# Changing a nanobody against an AbiEii/AbiGii family toxin

A glutamate on one of the target's helices is the landmark of this site, with side chains from the binder's framework, CDR2 and CDR3 gathered around it. The target is a nucleotidyl transferase of the AbiEii/AbiGii toxin family from Bacillota, possibly a single domain of it, and the binder is a 113-residue nanobody. All structures here, and every verdict on whether a change helps, hurts or preserves binding, come from computation rather than measurement.

Target sequence: MESVLSEKLHTILVRAENNSRSKDYYDIYTILNKQLEKIDFEDLKVAVSLTFRYRQTVISKERAVEIINLIKLDEAIRDRWDRYQKKNPYAKGINFELVIETIYKLINEVM

Starting nanobody: QVQLQESGGGLVQPGGSLRLSCAASGTISDIKRAGWYRQAPGKERELVASIVKSSFIRYAESVEGRFTISRDNVKNTLYLQMNSLKPEDTAMYYCRDFSSKSWGQGTQVTVSS

Predicted starting complex, target first:
Amino acid sequence: MESVLSEKLHTILVRAENNSRSKDYYDIYTILNKQLEKIDFEDLKVAVSLTFRYRQTVISKERAVEIINLIKLDEAIRDRWDRYQKKNPYAKGINFELVIETIYKLINEVM
Amino acid sequence: QVQLQESGGGLVQPGGSLRLSCAASGTISDIKRAGWYRQAPGKERELVASIVKSSFIRYAESVEGRFTISRDNVKNTLYLQMNSLKPEDTAMYYCRDFSSKSWGQGTQVTVSS
Repeated sequence: MESVLSEKLHTILVRAENNSRSKDYYDIYTILNKQLEKIDFEDLKVAVSLTFRYRQTVISKERAVEIINLIKLDEAIRDRWDRYQKKNPYAKGINFELVIETIYKLINEVM
Repeated sequence: QVQLQESGGGLVQPGGSLRLSCAASGTISDIKRAGWYRQAPGKERELVASIVKSSFIRYAESVEGRFTISRDNVKNTLYLQMNSLKPEDTAMYYCRDFSSKSWGQGTQVTVSS
């Protein structure tokens, strides 16, 4: 669970506005909001550190927040999310603002 | 192991309030990842609220806006503030530590006019 979250967070931050995979946003949201009781944030923080180290990625918490701010304002990402929701009924009711809020909280706890 | 003891249940009228407490003790005293569950007669035990981090709290839809989960790190105590109680909130309430998977003994909440 924690390693999946760490890889999704890494992908989102590294690909930023170029990430065409709306499923990455969906997966991070649903794991944290529907399976919260299964998440150990001490283990998650370690998993995030190991993922970024293994992939030789250096991104500060401050830079990570700046990247998410850019994603929040990106209309192409928002449009892909809207289409993703329409195509996938299980994502109904998850507006992109909730996804972004969840990612800010995640960054604050693990970076 | 963690030992959990609930308290604060009772009989209240509809619209009333109760505050449940869950005191944690034992070899591992920190209740970090925890929640409240309830079981009404003839129903399965269901999650009411969970707190995993200060910014990661989840509520069942049926209680959102009325119940508040909180934790006192000094007292190692989990709380559930229950406001605007309804007859359908009548149940045995249990706390659970997610790390040790331990349950408390339960405290009865009865909402009746």

Residues are numbered sequentially along each chain, without an antibody numbering scheme. The landmark glutamate is the target's E37. It lies near a hydrophobic patch formed by the target's L32, L36, F41 and L106, with K105 and E109 alongside. Each trial changes the template, meaning the best design so far, and is compared with it. The starting nanobody is the first template.

## The CDR2 loop

Problem: Is S54E, in the binder's CDR2, a neutral change as far as binding goes?

Solution: No, it is predicted to be detrimental. S54 only grazes the target's E109, and with glutamate in its place the complex cannot be modelled with confidence. A likely reason is that the change brings one negative charge close to another. The template keeps S54.

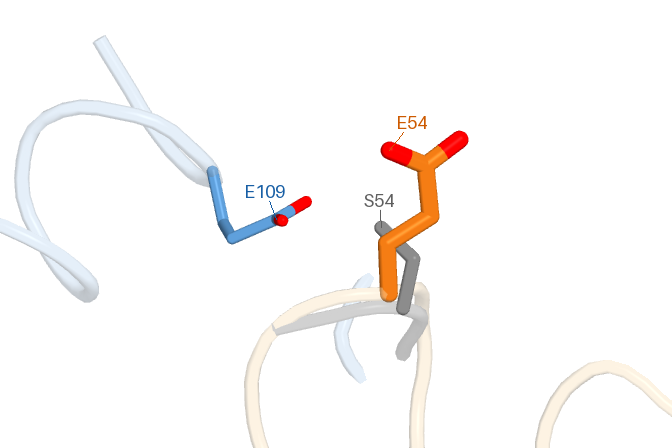
S54E beside the target's E109, with the old side chain in gray, the new one in orange and target residues in blue. Throughout, dashed lines are the polar contacts of just the one model drawn; the text counts only contacts that most of the models share.

Problem: What does S50N, in CDR2, do to binding?

Solution: It greatly weakens predicted binding. S50 rests against the target's E37 and forms a hydrogen bond with it, whereas the variant has no reliable docking arrangement. Asparagine can also donate hydrogen bonds, but its larger amide may not fit where the small hydroxyl does. S50 stays.

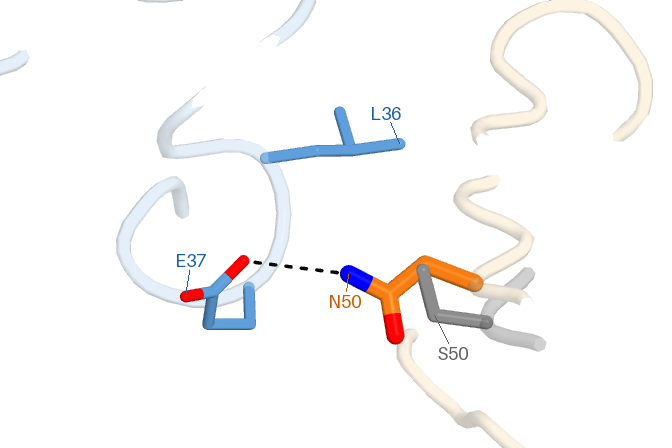
S50N with the target's L36 and E37.

Problem: Does F56V, in CDR2, reduce binding to the target?

Solution: Yes, it is predicted to reduce it sharply. The F56 ring nestles among the target's L32, L36, F41 and L106 and also touches K105 and E109. The valine variant cannot be placed with confidence. Valine is hydrophobic too, but it probably lacks the reach and breadth to fill this pocket. The change is dropped.

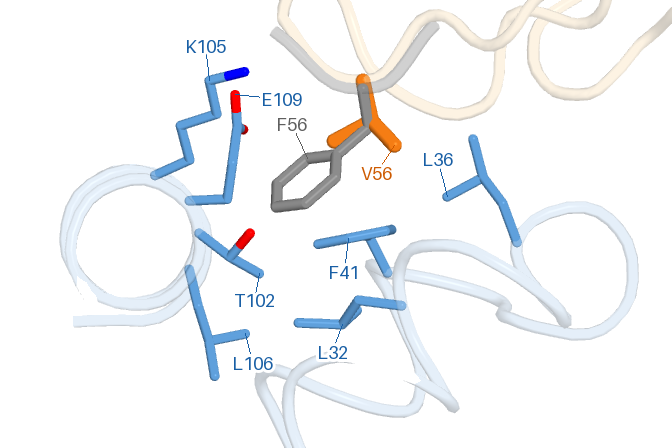
F56V, with the variant laid onto the earlier design's pose, among the target's L32, L36, F41, T102, K105, L106 and E109.

## CDR1 and CDR3

Problem: Suppose K32R were introduced into the binder's CDR1. What would happen to its binding?

Solution: Probably little change at all, according to the prediction. Neither lysine nor arginine holds a steady contact with the target in this template. Exchanging one long, positive side chain for another seems to leave the interface much as it is, and K32 is retained.

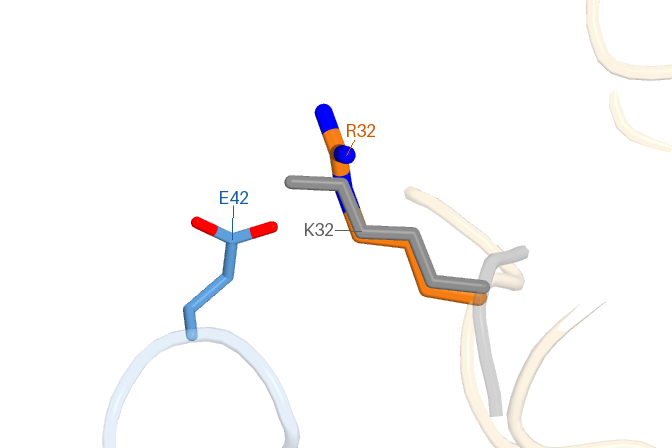
K32R near the target's E42.

Problem: Is F98N, in CDR3, likely to be harmful to binding?

Solution: Yes, it is expected to be very harmful. F98 lies against the target's E37, and with asparagine no dependable model of the complex emerges. Although glutamate ends in a charge, its stem is nonpolar and can rest against a ring. A small amide presumably offers too little surface to do the same job. The template is unchanged.

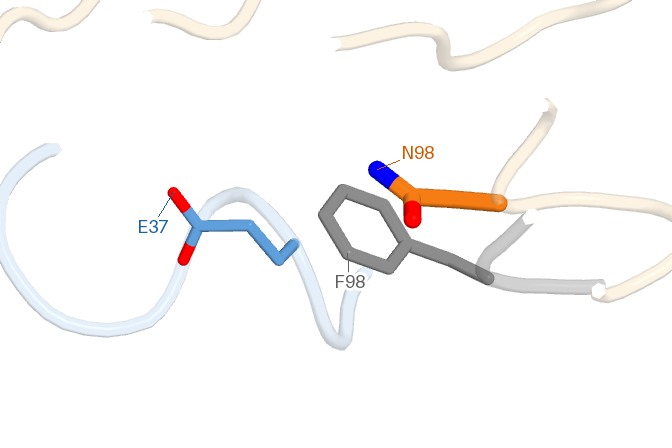
F98N beside the target's E37.

## Along CDR2, from tip to base

Problem: Classify the F56L variant as affinity-enhancing, affinity-reducing, or neutral toward the target.

Solution: Strongly affinity-reducing, in the computed comparison. F56 spans the pocket between the target's L32, L36, F41 and L106, and the leucine variant, like the valine one, has no trustworthy bound position. Leucine comes closer to phenylalanine in size, so the result suggests that the pocket needs the broad, flat ring as well as hydrophobicity. F56 remains.

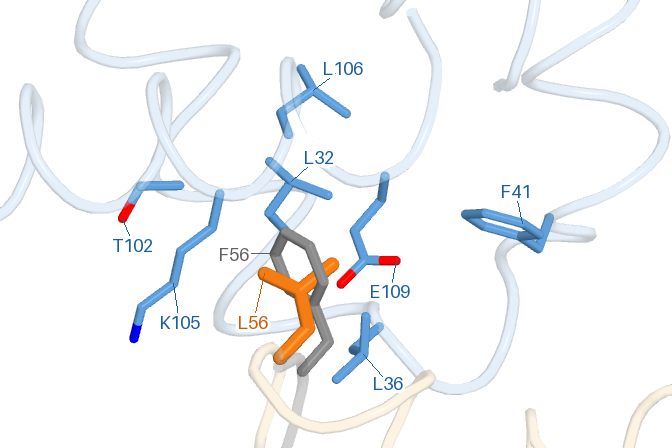
F56L among the target's L32, L36, F41, T102, K105, L106 and E109.

Problem: Is R58S, in CDR2, a neutral change as far as binding goes?

Solution: Yes, it is predicted to be about neutral. R58 forms a salt bridge with the target's E37. Serine gives that up, but hydrogen-bonds to the backbone of the target's N33 and touches L36. The binder's S50 also loses its hydrogen bond and packing with E37. The new contacts may offset the lost ones, and the salt bridge appears replaceable. With no clear gain, the template keeps R58.

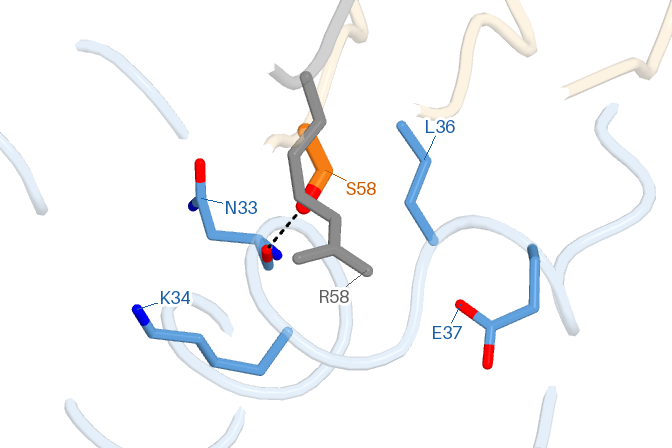
R58S with the target's N33, K34, L36 and E37.

Problem: What does S54D do to binding?

Solution: It weakens binding in the model. Serine brushes the target's E109, while aspartate makes no lasting contact, and the binder's neighbouring S55 stops touching the target's K105. Both acidic replacements at position 54 fare worse, which is consistent with repulsion from E109. The change is not kept.

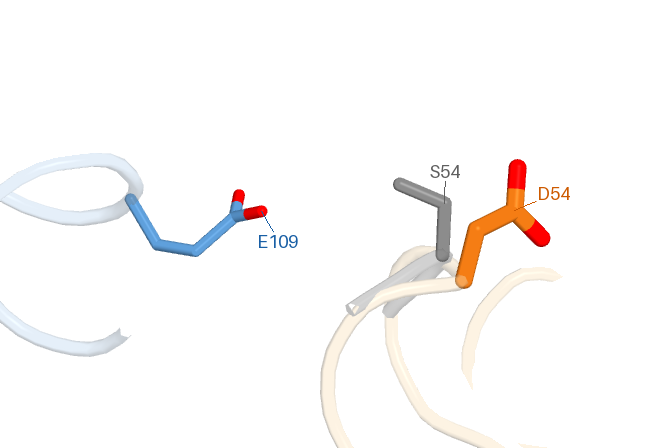
S54D beside the target's E109.

Problem: Does K53M, in CDR2, reduce binding to the target?

Solution: Yes, predicted binding falls. K53 leans on the target's F41 and E109, and the methionine variant cannot be docked with confidence. One possibility is that a long side chain sits poorly at this acidic edge unless it carries a compensating positive charge, though the contacts do not settle the matter. The template is left as it is.

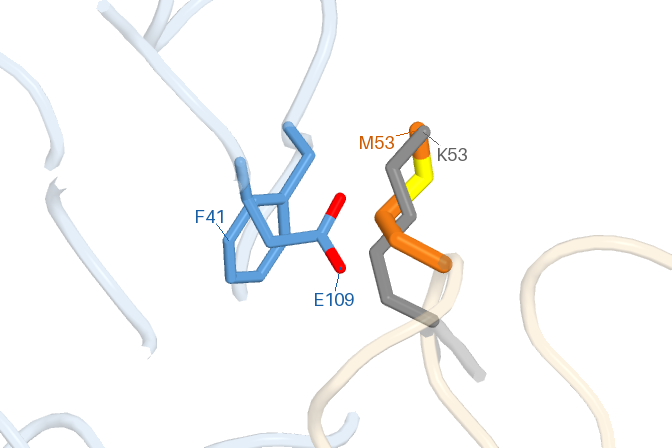
K53M with the target's F41 and E109.

## Around the target's E37

Problem: Suppose F98R were introduced into the binder. What would happen to its binding?

Solution: It would probably weaken a great deal, the prediction says. F98 covers part of the target's E37, and arginine might seem a natural partner for that glutamate, yet the variant yields no credible complex. The shape of a ring evidently counts for more here than an opposite charge. The arginine is discarded.

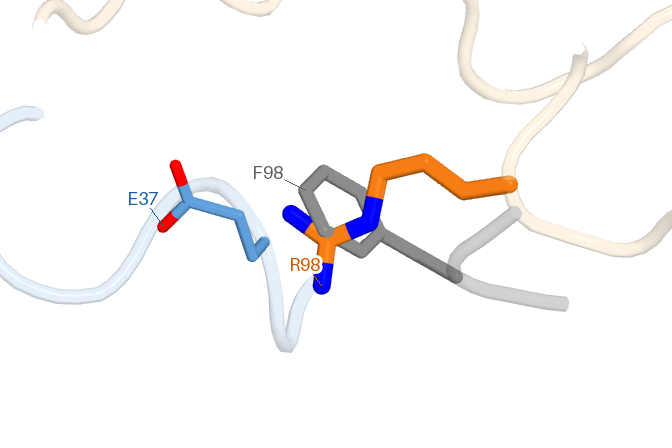
F98R beside the target's E37.

Problem: Is R33T, in CDR1, likely to be harmful to binding?

Solution: Yes, it is predicted to be severely harmful. The binder's R33 hydrogen-bonds to the backbone of the target's E37 and I39 and lies against D40, at the point where a helix gives way to a loop. Arginine is well suited to reaching backbone carbonyls in such a place. Threonine is probably far too short, and the variant's position on the target becomes uncertain. R33 stays.

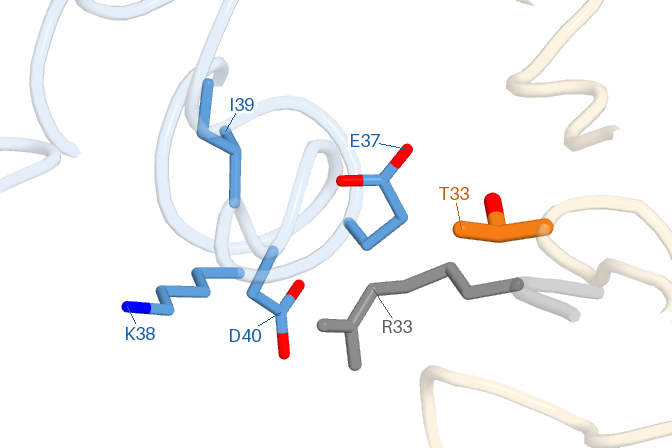
R33T with the target's E37, K38, I39 and D40.

Problem: Classify the R58I variant as affinity-enhancing, affinity-reducing, or neutral toward the target.

Solution: Affinity-reducing by a wide margin, as computed. Isoleucine cannot form the salt bridge that R58 makes with the target's E37, and no convincing bound model results. Since serine is tolerated, the lost charge is unlikely to be the whole explanation. Arginine and serine can both donate hydrogen bonds, whereas isoleucine puts a branched, nonpolar group beside polar target atoms. It is not adopted.

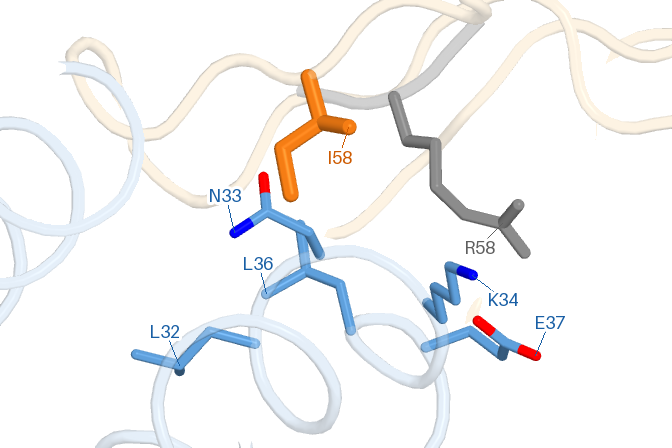
R58I with the target's L32, N33, K34, L36 and E37.

Problem: Is F98Y a neutral change as far as binding goes?

Solution: No, it is predicted to be beneficial. Tyrosine rests against the target's E37 just as phenylalanine does, while the binder's framework residue L47 loses its contact with that glutamate. The ring is preserved, and its added hydroxyl may suit the polar surroundings. No new hydrogen bond to the target appears, however, so the contacts do not fully explain the gain. The F98Y design becomes the template.

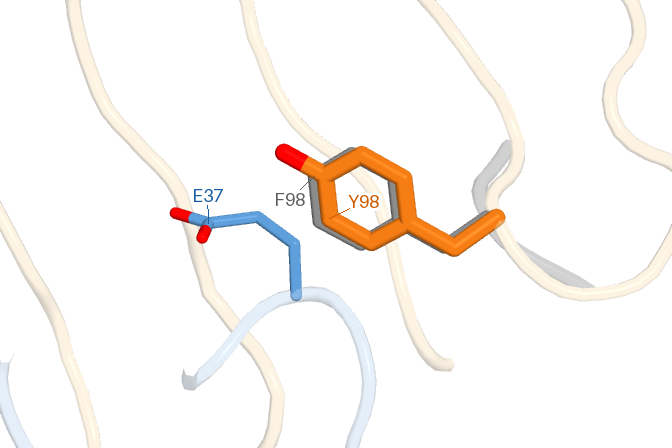
F98Y beside the target's E37.

Problem: What does R33S do to binding?

Solution: It weakens predicted binding. The arginine's hydrogen bonds to the backbone of the target's E37 and I39 disappear, along with its contact with D40, and serine has no steady partner. Elsewhere, the binder's S54 gains side-chain and backbone hydrogen bonds to the target's E109, and S55 gains one to N108. These apparently fall short of making up the loss. As with threonine, a short side chain seems unable to reach the target. The template keeps R33.

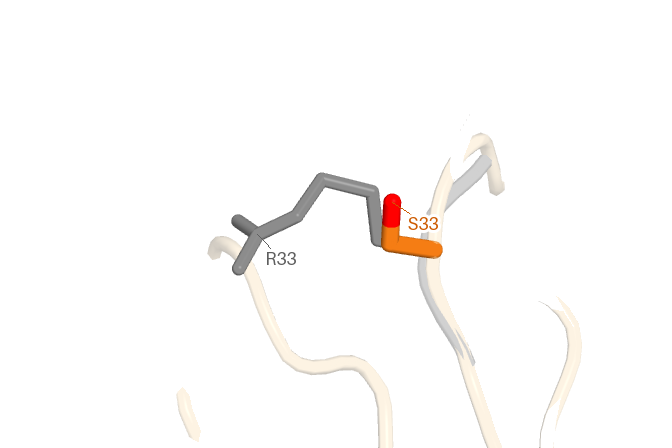
R33S, with the old binder laid onto the new pose and no target residue close enough to be drawn.

## The rim and centre of the interface

Problem: Does I57T, in CDR2, reduce binding to the target?

Solution: Yes, the model shows a reduction. Isoleucine and threonine both make only glancing contact with the target's L36, so the contacts offer no explanation. Isoleucine may help support the stretch of the binder that presents F56, but that is conjecture. I57 is retained.

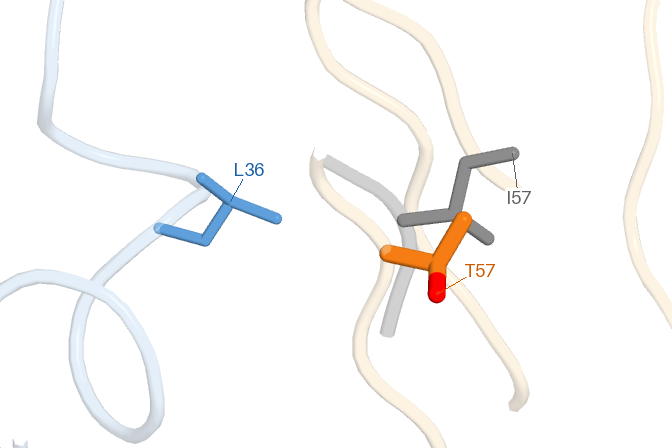
I57T near the target's L36.

Problem: Suppose Y98I were introduced into the binder. What would happen to its binding?

Solution: It would be expected to weaken drastically. Y98 lies against the target's E37, and the isoleucine variant finds no secure place on the target. Small polar, positively charged and aliphatic replacements all do badly here, while phenylalanine and tyrosine are accommodated. This points to a need for an aromatic ring. Y98 stays.

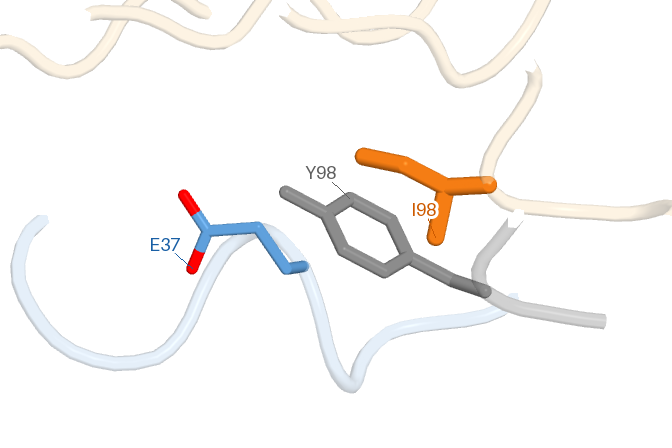
Y98I beside the target's E37.

Problem: Is S29A, in CDR1, likely to be harmful to binding?

Solution: No, it is predicted to be roughly neutral. Neither serine nor alanine keeps up any contact with the target, so removing the hydroxyl presumably costs little and gains little. The template keeps S29.

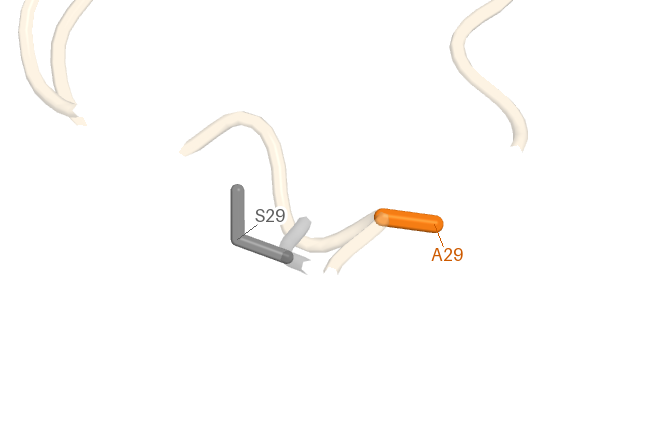
S29A, with no target residue close enough to be drawn.

Problem: Classify the K53G variant as affinity-enhancing, affinity-reducing, or neutral toward the target.

Solution: Affinity-enhancing, by prediction. In the current template, K53 lies against the target's F41 and E109 and also forms a salt bridge with E42. Glycine loses the bridge and only skims F41 and E109, but its neighbours rearrange. The binder's S54 now hydrogen-bonds to E109 through both side chain and backbone, and S55 trades its side-chain hydrogen bond to E109 for a backbone one.

Glycine's small size and flexibility may let the loop settle around that glutamate. This would also fit the result for methionine, which removes the charge but keeps the bulk. K53G joins F98Y in the template.

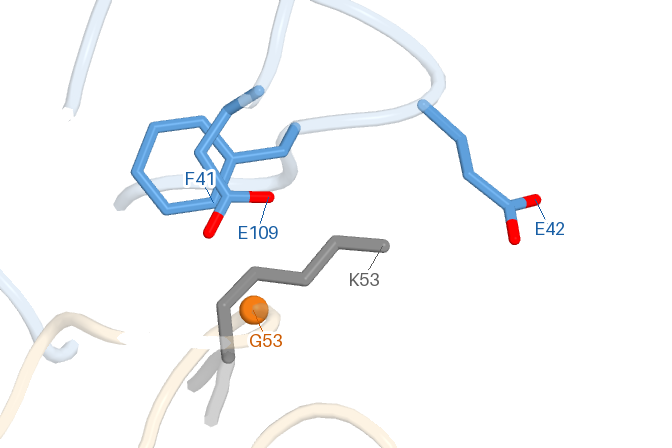
K53G with the target's F41, E42 and E109.

Problem: Is V52F, in CDR2, a neutral change as far as binding goes?

Solution: No, it is predicted to be highly detrimental. V52 fits against the target's L36 and F41, and with phenylalanine the complex can no longer be modelled reliably. The surface is hydrophobic, but a ring probably crowds a space that valine already fills. V52 is kept.

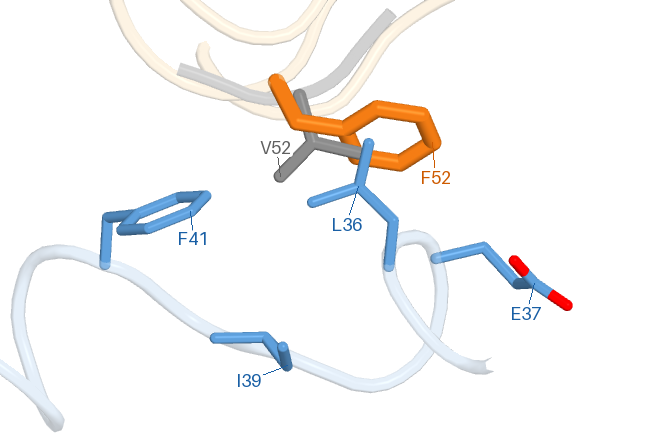
V52F with the target's L36, E37, I39 and F41.

## The resulting design

The best design overall is K53G/F98Y. It is predicted to bind far better than the starting nanobody, and its interface is modelled with confidence.

Final sequence: QVQLQESGGGLVQPGGSLRLSCAASGTISDIKRAGWYRQAPGKERELVASIVGSSFIRYAESVEGRFTISRDNVKNTLYLQMNSLKPEDTAMYYCRDYSSKSWGQGTQVTVSS

In this model the binder's K32 forms a salt bridge with the target's E42, the former partner of K53. The binder's R58 keeps its salt bridge to E37 and also touches the target's K34, hydrogen-bonding to its backbone.

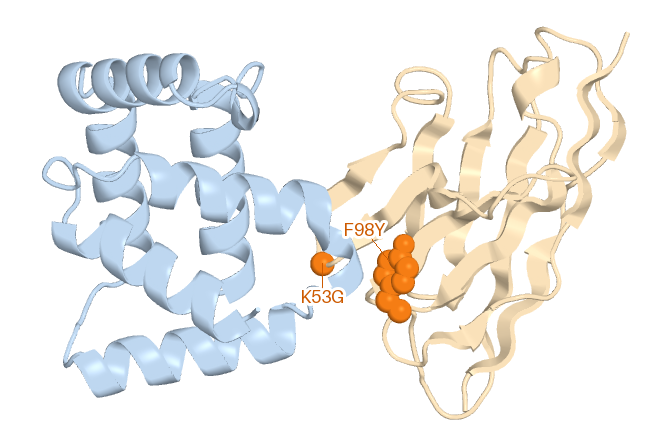
The whole final complex, with the target in pale blue, the binder in pale orange and the side chains that differ from the start as orange spheres.

## What this target wants from a binder

At the target's hydrophobic patch of L32, L36, F41 and L106, the predictions favor phenylalanine at binder position 56 and a compact valine at 52. Smaller aliphatic residues at 56 and a bulky ring at 52 carry large penalties.

Around the target's E37, they favor a small serine at binder position 50 and an aromatic ring at 98, with tyrosine ahead of phenylalanine. Position 58 accepts the hydrogen-bond donors arginine and serine, but not isoleucine. Arginine at 33 supplies the reach to bond with the backbone of the target's E37 and I39, which short side chains appear to lack.

Near the target's E109, the predictions favor glycine at binder position 53 followed by serines at 54 and 55, a loop that offers both backbone and hydroxyl hydrogen bonds. Isoleucine is preferred to threonine at 57, while the conservative changes tried at 29 and 32 make little difference. The changes to avoid are an acidic residue at 54, methionine at 53, asparagine at 50, and any that removes the ring at 56 or 98.